The target is a DUF4180 domain-containing protein from Bacteroidota. Its binding site is a largely hydrophobic surface assembled from helices, loops and strand residues, with phenylalanines and leucines set among more polar neighbours.

Target sequence: MQLIAHRIANKNIAELIISKEIFTTLEDATDLMGDVYYQGFDKLIVYQKNINPSFFDLKTKLAGEILQKFATYKLQLAIVGDFNFDSKSLTDFIYESNKGNLINFKSTLQLALN

The starting design is a 73-residue minibinder with three helices: SSEIREELREIIELLEGLSDEAREKFSDALFEAFEKVVEEFKKILESEDEDAITEEVLFNAQIVYALVEIKLQ

In silico complex, binder last:
Amino acid sequence: MQLIAHRIANKNIAELIISKEIFTTLEDATDLMGDVYYQGFDKLIVYQKNINPSFFDLKTKLAGEILQKFATYKLQLAIVGDFNFDSKSLTDFIYESNKGNLINFKSTLQLALN
Amino acid sequence: SSEIREELREIIELLEGLSDEAREKFSDALFEAFEKVVEEFKKILESEDEDAITEEVLFNAQIVYALVEIKLQ
Repeated sequence: MQLIAHRIANKNIAELIISKEIFTTLEDATDLMGDVYYQGFDKLIVYQKNINPSFFDLKTKLAGEILQKFATYKLQLAIVGDFNFDSKSLTDFIYESNKGNLINFKSTLQLALN
Repeated sequence: SSEIREELREIIELLEGLSDEAREKFSDALFEAFEKVVEEFKKILESEDEDAITEEVLFNAQIVYALVEIKLQ
């Protein structure tokens, strides 16, 4: 596991470089968030390809629990991946729901660094 | 597949069950966007075109539900 630091404006952004799955349990996600927080980062960038495929499955409850932890710690999350938000309704909802910048879906690292 | 359709139906039912709380807690803009996206998923669910109900649609619905859950807390 490696956290690459990006210092842009007044933000300290951690880019996670890892070869295994993340967000597999609430405990593993909380440990990662603790490391990110302890090192003084304001935002974590992760790659969709590293996220446990069942993360957003309602049966696991992982997305709700883990994203609530990000909210509690006021740690921003950006997920870099090949997202297809080709519906205007979906695009508008994601935009409106994410105005607090807690969780972001970005197609590139450079977009996630903004 | 019939499994993806049933999972999408479950998410839509959960989202509809949150509508009253969403109306109370969301800004007008966010609530309007919530209503429109739920209606879009319902149209997809009710489509006779089985190719319209994809893993991508299910994933997008799962994202919407997760974001709603966060905003209601």

Binder helix 3 lies across target Phe56, Phe85 and Phe105, and joins helix 2 in surrounding target Phe93. Helix 1 touches target Leu58. Every structure here, and every verdict on binding, is computed rather than measured. Each trial makes substitutions in the best design so far, called the baseline.

Introduced into the binder, L14W/V37L/V64W gives a predicted affinity that is severely compromised. Binder Val37 and Val64 both sit against target Phe93, while binder Leu14 only grazes target Leu58. Three larger side chains may crowd the interface, but the variant cannot be placed reliably on the target, so its contacts are unknown.

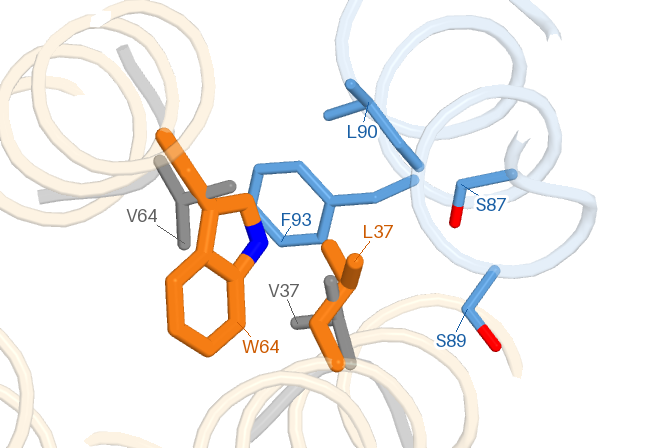
V37L and V64W near target Ser89, Leu90 and Phe93, with old side chains in gray, new ones in orange and target residues in blue. The close-ups each come from a single predicted structure, whose polar contacts are dashed; the discussion ignores those that don't recur across predictions.

Swapped into the baseline, L14D/L30I/V64I is predicted to impair binding sharply. Again, no trustworthy complex emerges. Binder Leu30 originally rests on target Phe93, Glu96 and Ser97. Reshaping positions 30 and 64 could spoil the fit there, or a charge at hydrophobic position 14 could unsettle the binder itself.

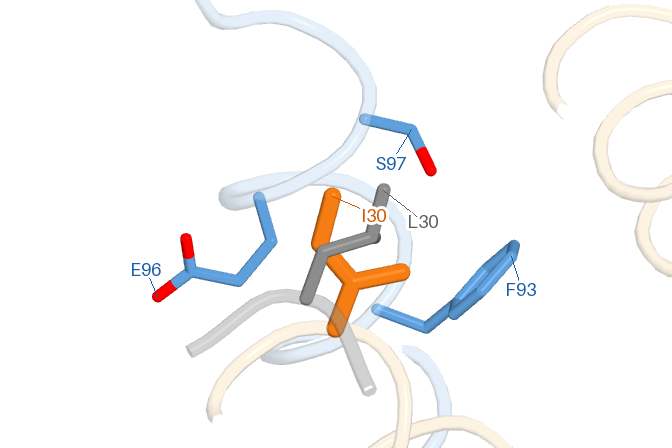
L30I beside target Phe93, Glu96 and Ser97.

The model says V64A greatly weakens the interface. Alanine still touches target Phe93, but presumably covers less of the ring than valine does. Farther along helix 3, Asn60 loses its hydrogen bond to the backbone of target Asn84, and binder Gln62 gains one to the backbone of target Phe56, suggesting that the helix shifts.

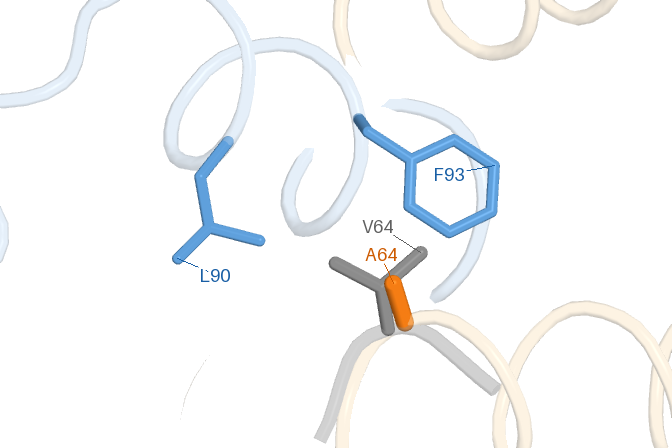
V64A with target Leu90 and Phe93.

E7F/K36R/A66E probably impairs binding badly. Binder Glu7 and Lys36 make only glancing contact, whereas Ala66 sits directly on target Phe56. Forcing a charged glutamate into that greasy spot is a plausible cause, though with three substitutions and no dependable bound structure it remains a guess.

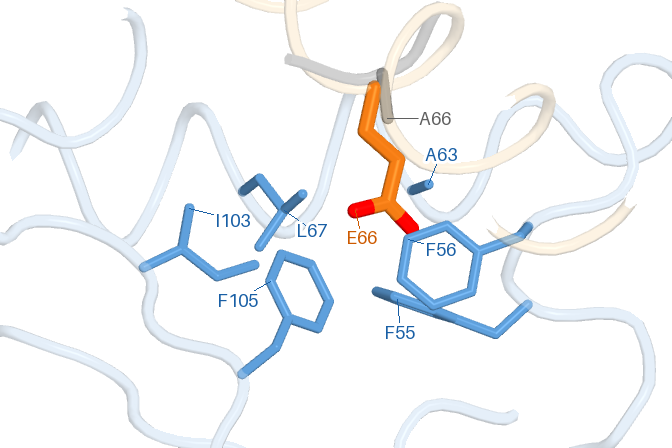
A66E, laid onto the earlier design's pose, among target Phe55, Phe56, Leu67 and Phe105.

Here is the computed call for I70L: binding is up. Near the end of helix 3, Ile70 contacts target Leu67. Leucine keeps that contact and also reaches target Leu102 and Ile103, while binder Ile63 picks up target Phe83. The two side chains are the same size, so the gain seems to come from shape: leucine branches farther from the backbone. I70L joins the baseline.

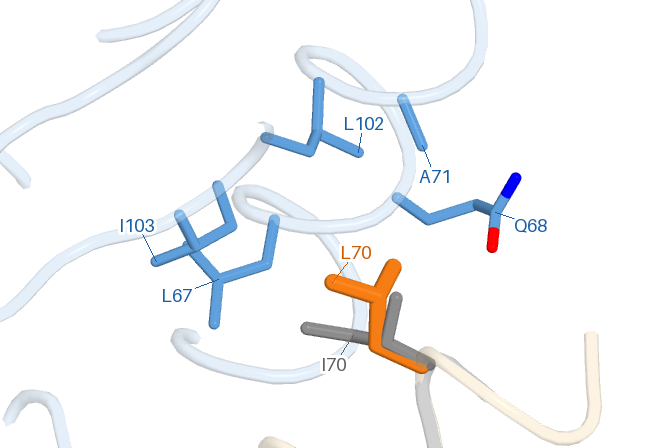
I70L facing target Leu67, Leu102 and Ile103.

F59Y/Q62E/V64F likely makes the design a looser binder than the baseline. Binder Phe59 and Gln62 both lean on target Phe56, and neither replacement holds a stable contact. The new Phe64 touches target Leu90 as well as Phe93, but binder Val37 comes off that ring and binder Glu56 loses its hydrogen bond to target Asn84.

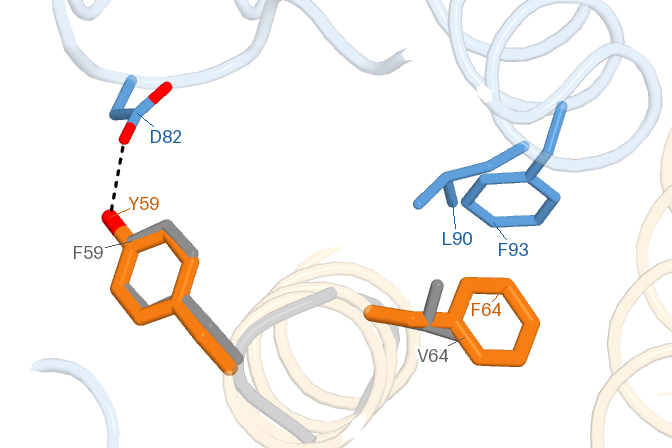
F59Y and V64F near target Asp82, Leu90 and Phe93, with the old binder laid onto the new pose.

Introduced into the binder, L67I gives an improved predicted affinity. In the baseline, binder Leu67 touches target Phe93, Ile103 and Phe105. Isoleucine keeps only the phenylalanines, and binder Phe59 loses target Phe83. The contacts do not explain the gain, although isoleucine may fit more comfortably against the rings. The baseline now carries L67I/I70L.

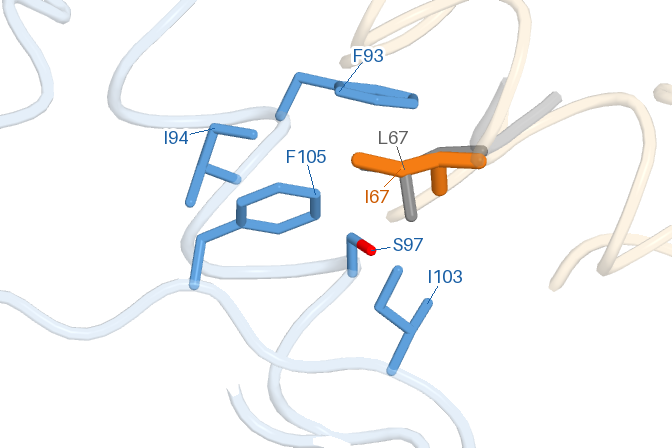
L67I among target Phe93, Ile103 and Phe105.

Swapped into this baseline, F59Q/I63V/L70R impairs modelled binding. Gln59 gives up target Phe56, and the shorter Val63 no longer reaches target Phe83 or Phe85. Arg70 forms a hydrogen bond with target Gln68 but loses target Leu102. The new polar contact apparently cannot repay the lost hydrophobic packing.

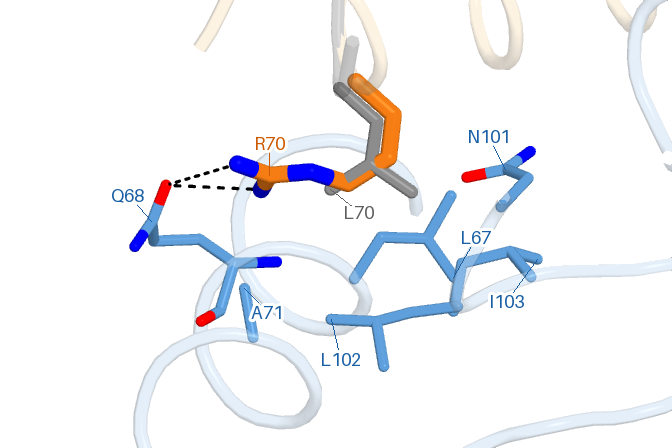
L70R with target Leu67, Gln68, Leu102 and Ile103.

The model says I11V/F34M/V37L weakens the interface substantially. On helix 2, Met34 and Leu37 keep their predecessors' partners, including target Phe93. Val11 draws back from target Leu58, and the salt bridge from binder Glu7 to target Lys59 disappears, as does binder Asn60's hydrogen bond. No single substitution can be blamed.

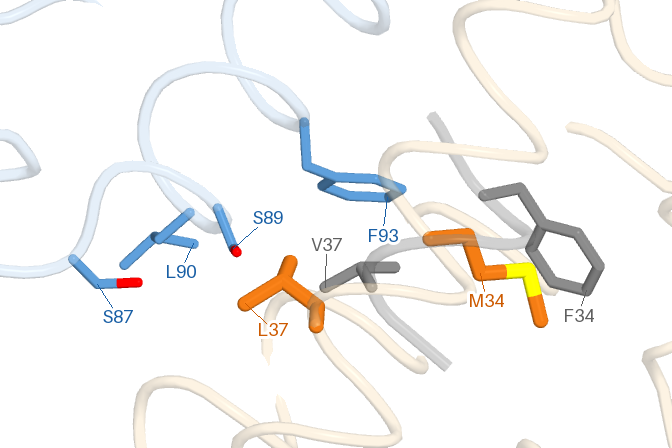
V37L and F34M around target Ser89, Leu90 and Phe93.

I11V on its own probably impairs binding. Valine still contacts target Leu58, though with one carbon fewer it may cover it less well, and binder Ala29 loses touch with target Glu96. The drop is smaller than in the previous trial, which suggests that the helix 2 substitutions there added a cost.

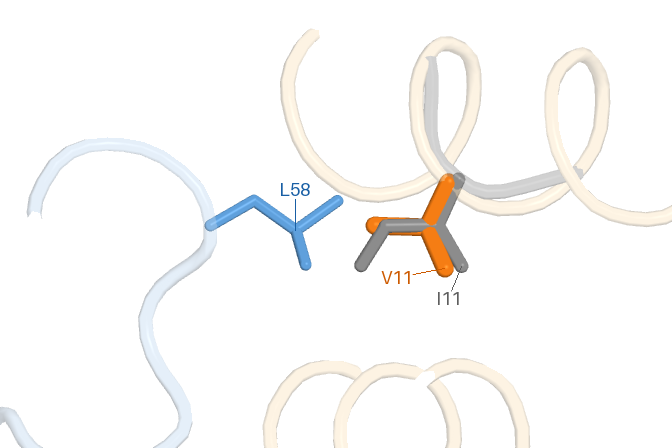
I11V next to target Leu58.

Here is the prediction for K36Y/V37Y/F59S: binding is far down. Tyr36 settles against target Ser89, but Tyr37 touches only target Leu90, where valine also met Ser89 and Phe93. Ser59 loses the contact that phenylalanine made with target Phe56. Loosening the hold on both rings may account for the result.

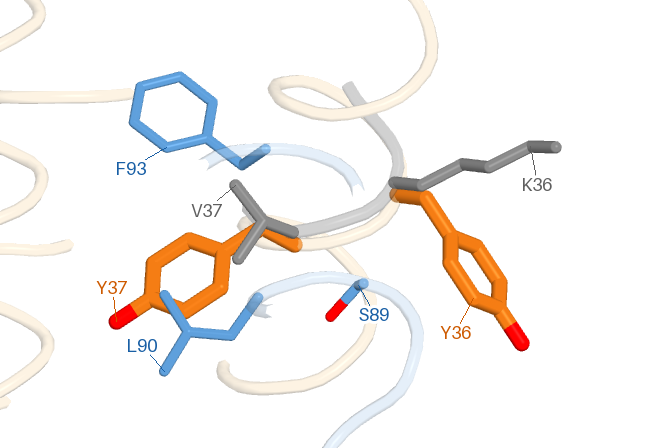
V37Y and K36Y beside target Ser89, Leu90 and Phe93.

L30T/K36L/I63L likely makes a much looser binder. The small, polar Thr30 hardly reaches target Phe93 and Glu96, which leucine covered, and position 36 stays marginal. Leu63 trades target Phe85 for Ile94, while binder Glu56 parts from target Asn84. Lost packing at position 30 is a reasonable suspect, but it is not tested alone.

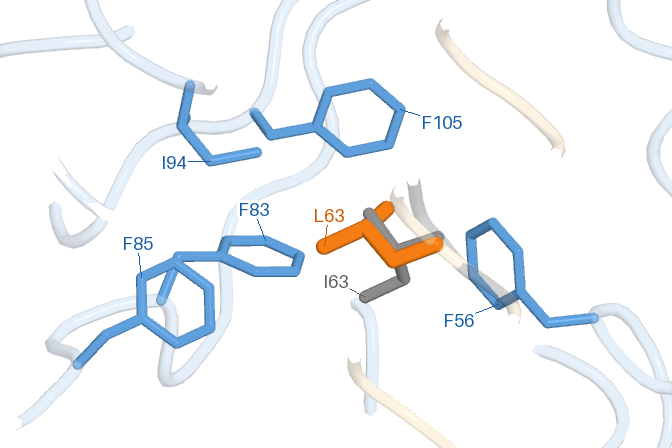
I63L among target Phe56, Phe83, Phe85, Ile94 and Phe105.

Introduced together, L30F/I67F/L70F give a computed affinity that is heavily compromised. Each ring finds more of the target: Phe30 adds Ser97, Phe67 adds Ser97, Ile103 and Asn104, and Phe70 adds Ala71. Yet binder Phe34 loses target Phe93, binder Ala29 loses target Glu96, and binder Asn60 loses its hydrogen bond. The added bulk may prop the surfaces apart elsewhere.

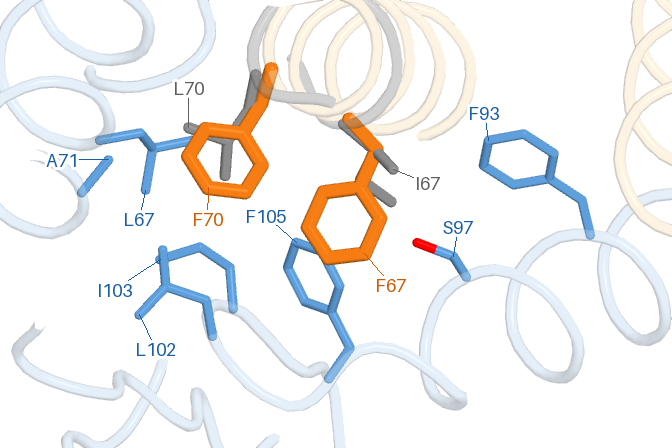
L70F and I67F against target Leu67, Ala71, Phe93, Ile103 and Phe105.

Swapped into the baseline, I11V/A29G/I63M boosts predicted binding. Val11 stays on target Leu58, and as Gly29 recedes from target Glu96, binder Ala33 takes up that contact. Met63 keeps target Phe56, Phe85 and Phe105 but drops Phe83. Binder Glu40 gains a hydrogen bond to target Ser89, while binder Glu56 leaves both target Asn84 and the like-charged Asp86.

A flexible methionine may suit the aromatic cluster, and reduced repulsion may help. Since I11V alone was unfavorable, the gain presumably involves A29G, I63M or the combination. All three substitutions are carried forward.

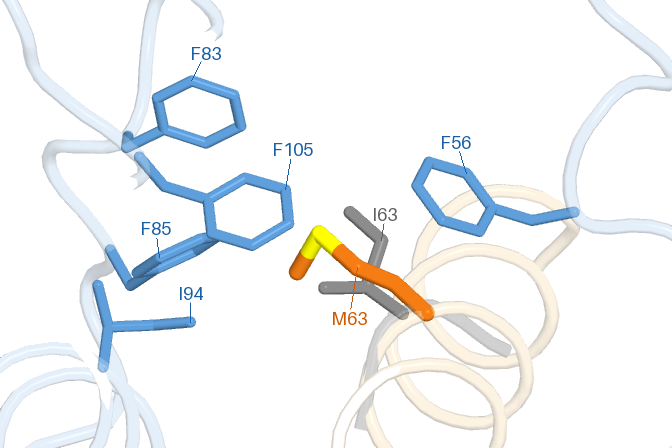
I63M among target Phe56, Phe83, Phe85 and Phe105.

The model says M63T weakens the interface severely. Threonine touches target Phe83 and Phe85 but loses Phe56 and Phe105, and binder Phe59 also slips off target Phe56. A short side chain bearing a hydroxyl seems poorly equipped to span this group of rings.

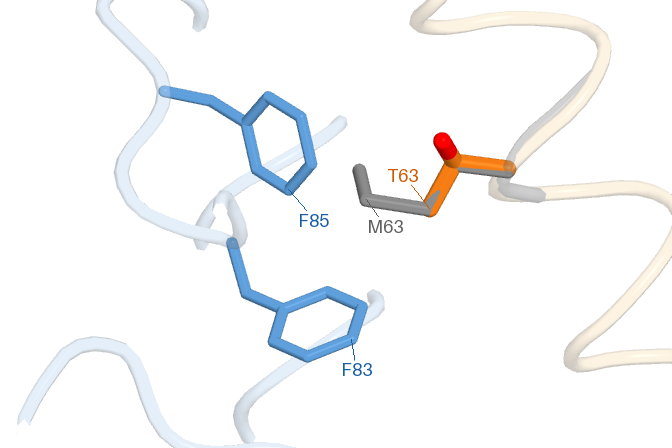
M63T near target Phe83 and Phe85, with the old binder laid onto the new pose.

V37K probably impairs binding by a wide margin. Lysine forms hydrogen bonds with target Ser87 and Ser89, but gives up valine's contact with target Phe93, and binder Met63 loses target Phe85. Compact hydrophobic packing appears to be worth more here than the added hydrogen bonds.

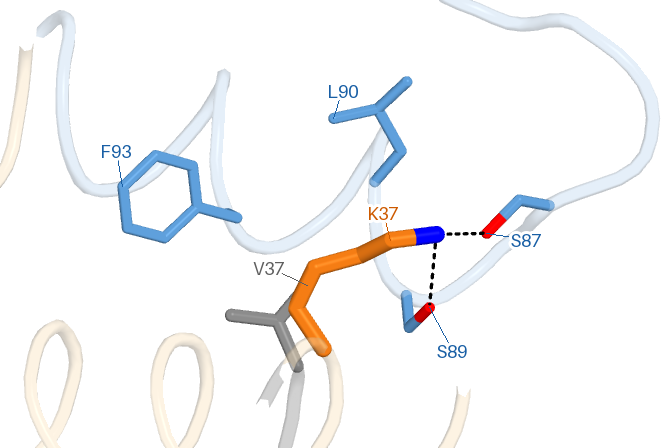
V37K with target Ser87, Ser89, Leu90 and Phe93.

Here is the computed call for V64F: binding is sharply down. Phenylalanine retains target Phe93 and adds Leu90, but binder Glu7 loses its salt bridge to target Lys59 and binder Ala33 leaves target Glu96. The ring may push the binder into a different seating. Alanine also fared badly, so this position seems to call for something close to valine's size.

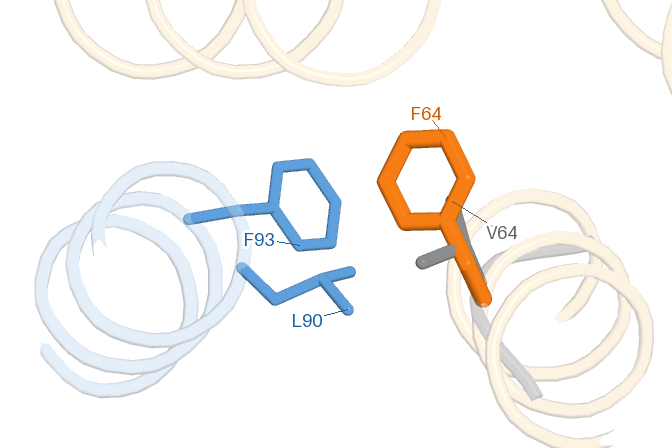
V64F beside target Leu90 and Phe93, with the old binder laid onto the new pose.

The best design overall carries I11V/A29G/I63M/L67I/I70L. It is predicted to bind far better than the starting design, and its interface is modelled with confidence.

Final sequence: SSEIREELREVIELLEGLSDEAREKFSDGLFEAFEKVVEEFKKILESEDEDAITEEVLFNAQMVYAIVELKLQ

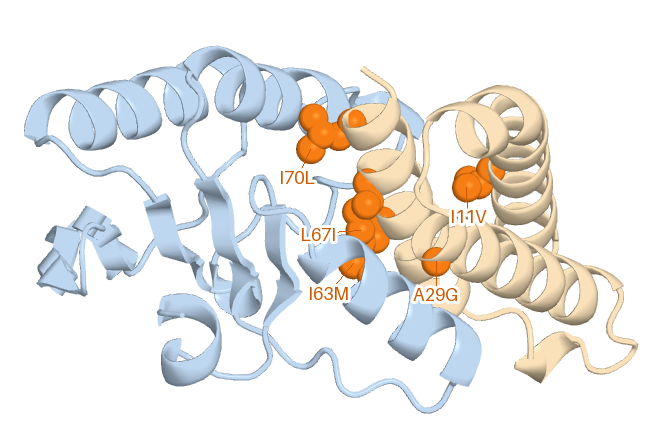
The final complex, with the target in pale blue, the binder in pale orange and side chains that differ from the start as orange spheres.

For this target, the predictions favor a closely fitted hydrophobic face. Binder Leu30, Ala33, Phe34, Val37, Val64, Ile67 and Val68 enclose target Phe93, and single substitutions support valine at 37 and 64 and isoleucine over leucine at 67. Binder position 63 does best with a substantial nonpolar side chain, methionine in the best design, spanning target Phe56, Phe85 and Phe105. Binder Phe59 and Ala66 also cover target Phe56, though they were changed only alongside other residues. Position 70 favors leucine, which reaches target Leu67, Leu102 and Ile103.

Polar contacts accompany this core, such as binder Glu7 with target Lys59 and binder Glu40 with target Ser87 and Ser89. The predictions argue against putting charged or polar side chains in the core itself, shrinking position 64, or loading its aliphatic positions with aromatic rings, even when those rings touch more of the target.